# Fitting a nanobody to the ribosomal protein uS3c

The surface this nanobody covers is an exposed strand edge, flanked by a greasy patch, charged helix residues and short loops. It belongs to small ribosomal subunit protein uS3c from Cyanidioschyzon merolae. Every structure and binding change here is a computational prediction rather than a laboratory observation.

Target: MGQKTHPVGFRLGITHTHQSHWFAHQYSKILQEDHAIRQLLRDYVLKAGIARIHILRKSHQIELELHLARPGILVGRSGLGLDNLRTQLQTKWPHLTWRISLVEVSNPDANAVLLAQWLAQQLEKRIAFRRAIRQAMARAQKVGVKGIKIQVSGRLNGAEIARSEWVRHGQIPLQTLRAPINYAIANAYTTYGVIGVKVWINPKH

Starting nanobody: QLQLVESGGGLVQAGGSMRLSCAASRNVDFYSMGWHRQAPGKQRELVAKIIGDTIIYADSVKGRFTISRDNTKNTVYLQMNSLKVEDTAVYYCAARDRRTNREYWGQGTQVTVSS

Numbering runs sequentially along each chain, with no antibody scheme. The binder's CDR2 lies along the target strand, making backbone hydrogen bonds to L102 and E104, while its CDR3 reaches the target's S78 and D83. All mutations are in the binder. Each variant is built from and compared with the current lead, initially the starting nanobody.

1. Problem: Would D53Q, I56F and A58K together mature affinity? Solution: No, they sharply erode predicted affinity. In the lead, I56 rests against the target's L102, while binder residues D53 and A58 only graze the surface. The variant has no reliable bound structure, so the contacts cannot say which mutation does the damage.

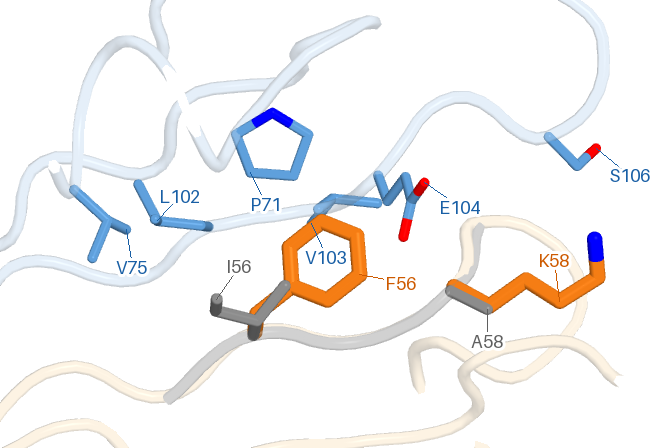
I56F and A58K overlaid on the lead's pose near target P71, L102 and S106, with old side chains gray, new ones orange and target residues blue. Here and below, any dashes link polar atoms that lie close in one sampled model; the description keeps to bonds found in a majority of the models.

2. Problem: Is D53Q with Y57K affinity-enhancing, affinity-reducing or affinity-neutral? Solution: Affinity-neutral, as modelled. The binder's Q53 stays at the fringe, and K57 keeps the backbone hydrogen bonds to target L102 and E104. Those bonds need no tyrosine ring, which may explain the tolerance. Binder K62 also gains contact with target H67, but the current lead stays.

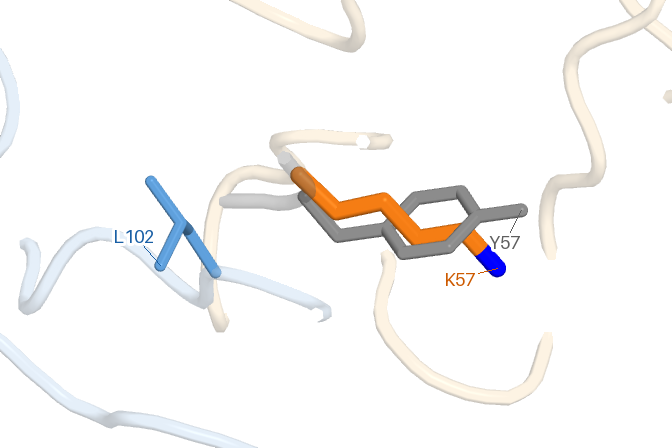
Y57K beside target L102.

3. Problem: Would ordering R98K give me a better binder? Solution: No, a far worse one is predicted. The arginine forms a salt bridge with target D83, and its backbone hydrogen-bonds to target S78. Lysine keeps the charge yet yields no convincing complex, suggesting that arginine's reach or its broad, forked tip matters.

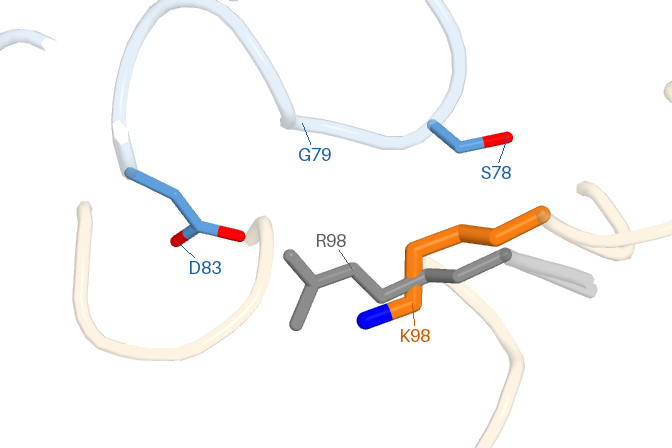
R98K near target S78, G79 and D83.

4. Problem: Would D53Y with I56V count as affinity maturation? Solution: No, computed affinity falls steeply. The pair puts a bulky ring near target R86 and shortens the side chain touching target L102. With no dependable placement for the variant, this comparison cannot separate the two effects.

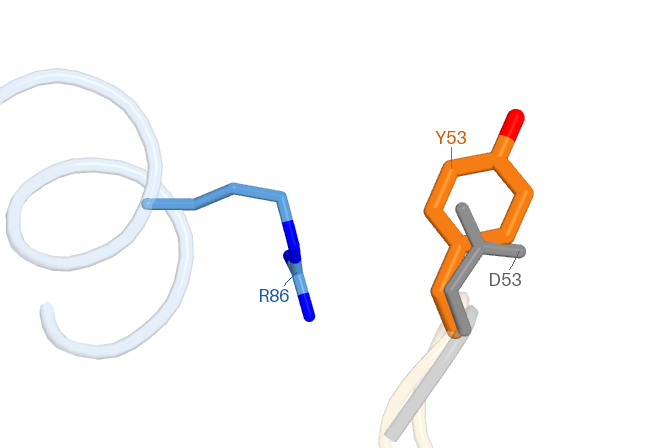
D53Y overlaid on the lead's pose beside target R86.

5. Problem: Does I55L with I56Q enhance affinity, reduce it or leave it alone? Solution: It greatly reduces predicted affinity. Both original isoleucines meet target L102, I55 through its backbone and I56 through packing. Polar glutamine may suit that greasy neighbour poorly, but the variant's position is uncertain and I55L could share the blame.

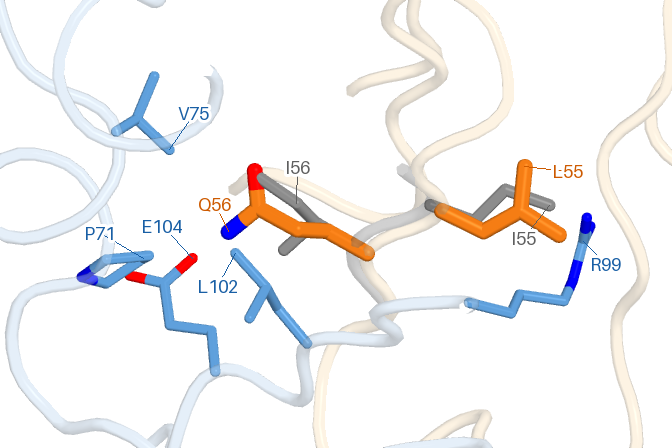
I55L and I56Q overlaid on the lead's pose near target P71, V75 and L102.

6. Problem: Would I get a better binder with I55L and R98A? Solution: No, the model expects a much worse one. Alanine cannot make the salt bridge to target D83, and no clear binding mode emerges. This fits the sensitivity to R98K, although the effect of I55L remains unknown.

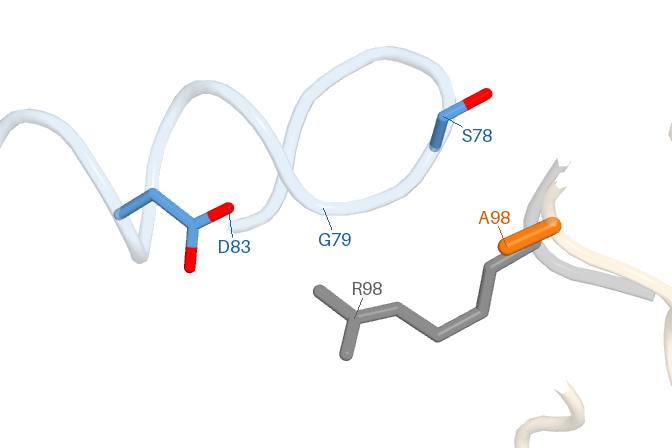
R98A overlaid on the lead's pose near target S78, G79 and D83.

7. Problem: Is T54I an affinity-maturing mutation? Solution: No, it badly erodes modelled affinity. The threonine nestles among target L82, I100 and L102 and hydrogen-bonds to target R86. Isoleucine drops the hydroxyl and adds bulk, and either could explain why the variant finds no settled position.

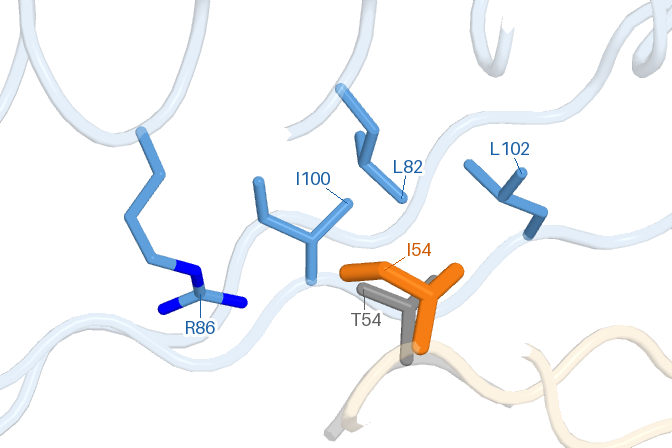
T54I among target L82, R86, I100 and L102.

8. Problem: How should T54Y with I56W be categorised? Solution: Strongly affinity-reducing, by prediction. Two compact side chains that share target L102 become large aromatics. Crowding beside the paired strands is plausible, though there is no trustworthy complex to confirm it.

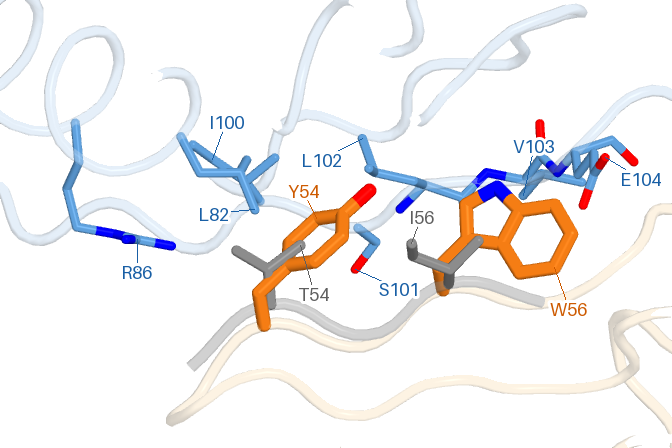
T54Y and I56W overlaid on the lead's pose near target L82, R86 and L102.

9. Problem: Would ordering I51A with T54V improve on the current lead? Solution: No, it gives a far worse predicted binder. Alanine removes most of the side chain that covers target V75 and L82, while valine lacks the hydroxyl that bonds to target R86. Either loss could matter, and the variant cannot be placed with confidence.

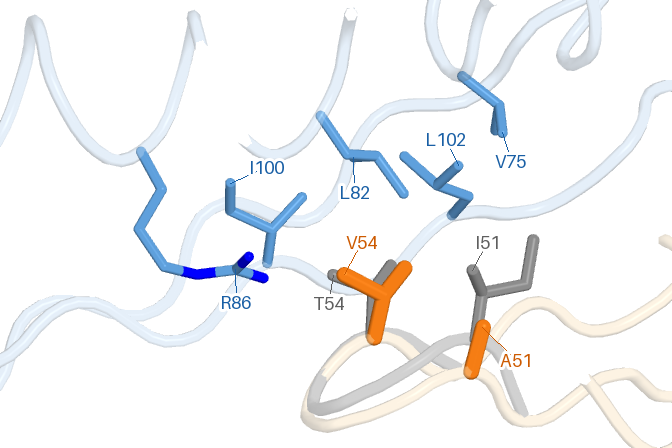
I51A and T54V overlaid on the lead's pose near target V75, L82 and R86.

10. Problem: Does I56V alone mature affinity? Solution: No, predicted affinity stays about flat. Valine leans on target L102 as isoleucine does, so a slightly smaller aliphatic side chain seems sufficient for that contact. The current lead keeps I56.

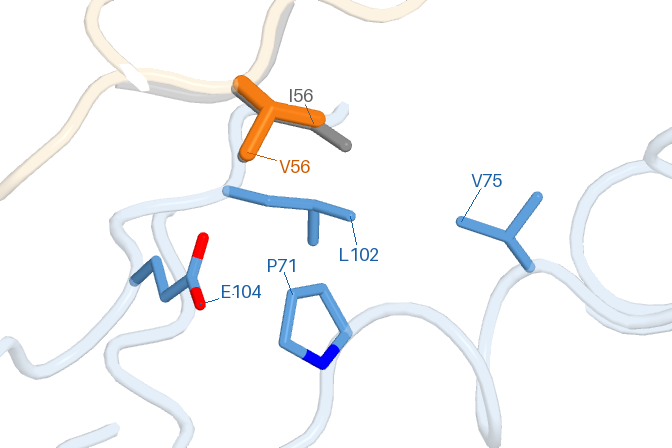
I56V near target P71, V75, L102 and E104.

11. Problem: Is D53Y alone enhancing, reducing or neutral? Solution: Severely affinity-reducing in the model, enough to account for variant 4. The aspartate only brushes target R86, R99 and I100, so its contacts do not explain the loss of a well-defined complex. Since glutamine is tolerated in variant 2, ring bulk is a likelier cause than lost charge.

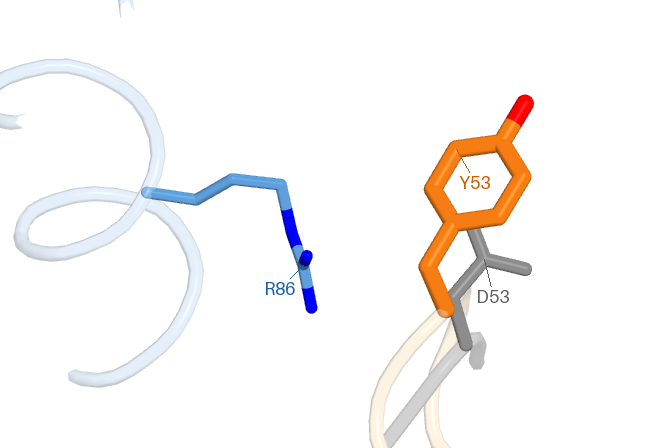
D53Y beside target R86.

12. Problem: Would I56Y, Y57P and R98K give me a better binder? Solution: No, a much poorer one is expected, with no credible bound arrangement. R98K is already damaging alone. Proline also lacks the backbone NH used in strand pairing, and tyrosine may crowd target L102, but neither effect is isolated.

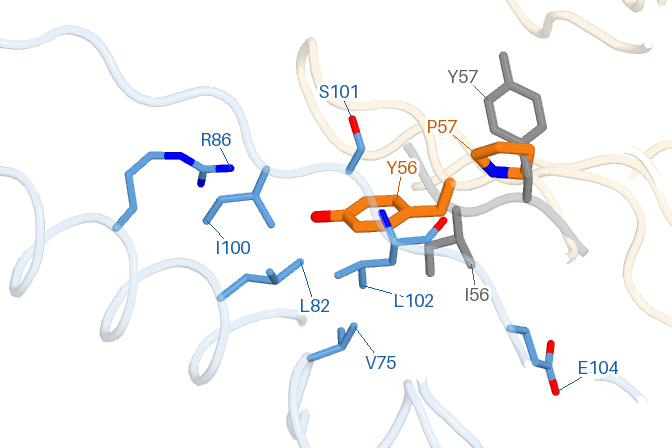
I56Y and Y57P overlaid on the lead's pose near target V75, L102 and E104.

13. Problem: Would D53G be considered affinity-maturing? Solution: No, it heavily erodes computed affinity. There is little direct contact to lose, yet the binding mode becomes uncertain. Glycine may loosen the CDR2 turn, which would fit a position that accepts aspartate or glutamine but rejects both extremes of size.

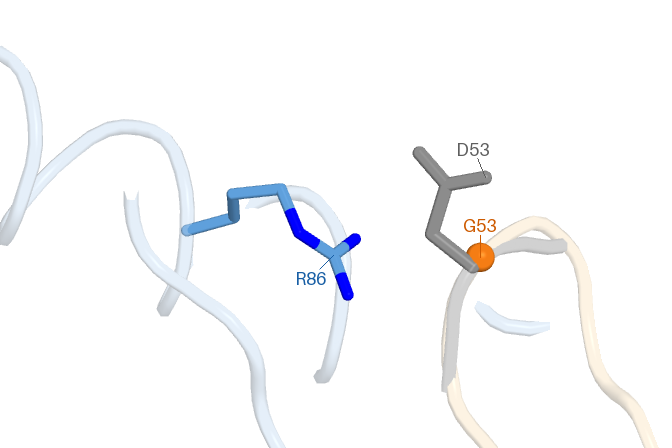
D53G overlaid on the lead's pose beside target R86.

14. Problem: Which category fits T54V, I56L and A58H together? Solution: Affinity-enhancing, by a large predicted margin. Where I56 engages only target L102, leucine also reaches P71, V103 and E104. Histidine settles against target S106, whereas alanine makes little contact. Valine keeps threonine's hydrophobic contacts but loses its hydrogen bond to target R86, which now forms a salt bridge with binder D53. Broader packing may explain the gain, though no mutation is isolated. All three carry forward in the new lead.

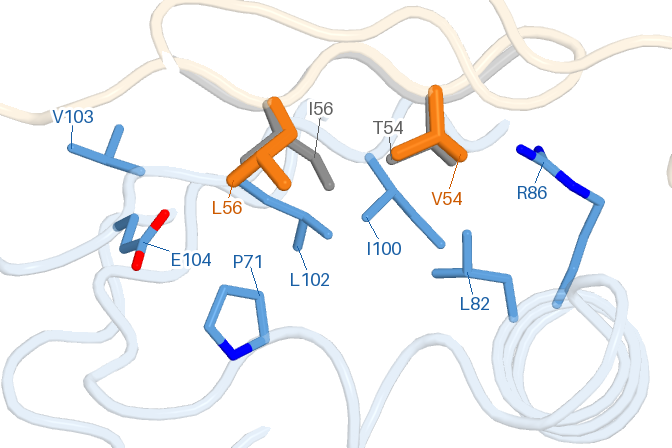
T54V and I56L among target P71, L82, R86, L102 and V103.

15. Problem: Would ordering D53H with H58W get me a better binder than I have now? Solution: No, the prediction is far worse. Histidine gives up the negative charge paired with target R86, and tryptophan demands more room near target S106. Either might be why the variant lacks a reliable pose.

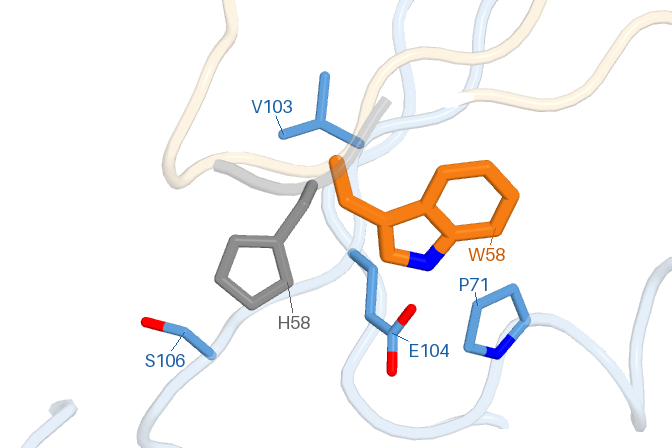
H58W overlaid on the lead's pose near target P71, E104 and S106.

16. Problem: Is V54T an affinity-maturing change? Solution: Yes, it matures predicted affinity. Threonine keeps the packing against target L82, I100 and L102 and adds hydrogen bonds to target R86 and the I100 backbone. Binder D53 loses its salt bridge, while binder R98 gains a hydrogen bond to the target's S78 backbone. Valine and threonine are similar in shape, so the hydroxyl probably makes the difference. T54 joins the current lead, and the gain in variant 14 appears to belong to I56L, A58H or both.

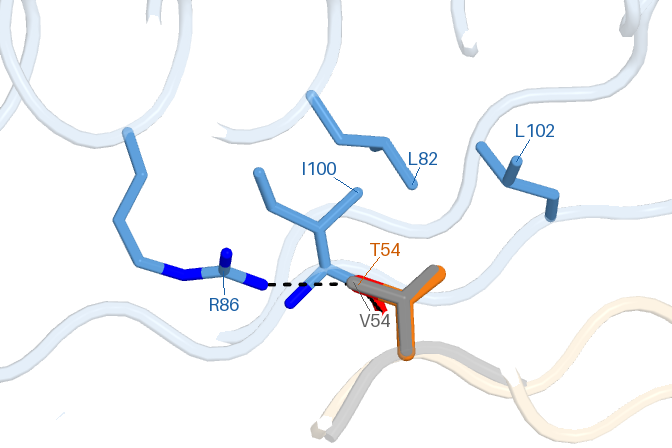
V54T among target L82, R86, I100 and L102.

17. Problem: Is Y57L with N101L enhancing, reducing or neutral? Solution: Affinity-enhancing, as computed. Binder L57 preserves the backbone bonds to target L102 and E104. In CDR3, N101 hardly meets target S78, whereas leucine lies against both R77 and S78. Arginine's long hydrocarbon stem can partner a greasy side chain, so this added contact is a plausible cause, but neither mutation is tested alone. Both are kept.

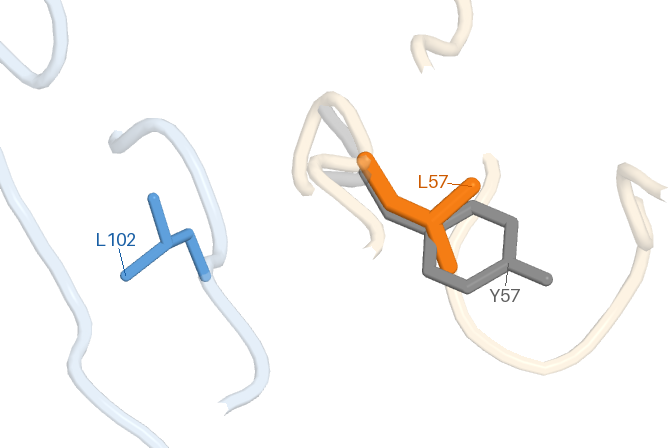
Y57L beside target L102.

The best design is variant 17, which differs from the start by I56L, Y57L, A58H and N101L. It is predicted to bind far better than the start, and its interface is modelled with confidence.

Final nanobody: QLQLVESGGGLVQAGGSMRLSCAASRNVDFYSMGWHRQAPGKQRELVAKIIGDTILLHDSVKGRFTISRDNTKNTVYLQMNSLKVEDTAVYYCAARDRRTLREYWGQGTQVTVSS

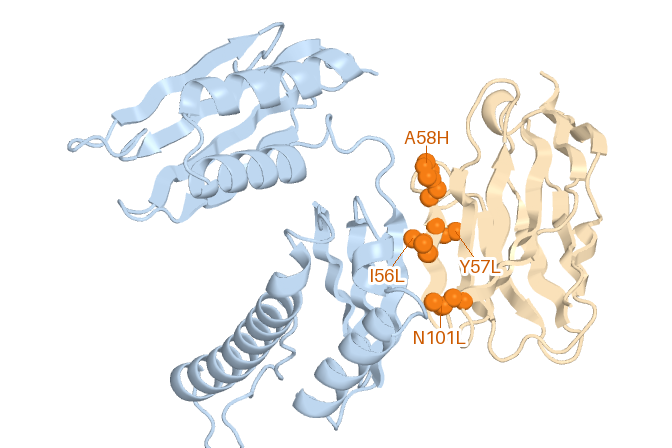
The final complex, with the target pale blue, the binder pale orange and side chains that differ from the start as orange spheres.

What does this target want from a binder? The predictions favor a backbone that pairs with target L102 and E104 through binder positions 55, 57 and 59. Position 57 accepts tyrosine, lysine or leucine, though proline is a poor bet chemically. Around that strand, the binder retains I51 against target V75 and L82, D59 bonded to target S106, and K62 paired with target E65.

In CDR2, the favored side chains are a small, hydroxyl-bearing threonine at 54 and an aliphatic leucine at 56, together with histidine at 58. In CDR3, they are arginine at 98, facing target D83, and probably leucine at 101, covering target R77 and S78.

The predictions argue against tyrosine or glycine at binder position 53, isoleucine at 54 and lysine at 98. Aromatic or polar residues at 56, alanine at 51 and tryptophan at 58 also look risky, although they appear only alongside other mutations.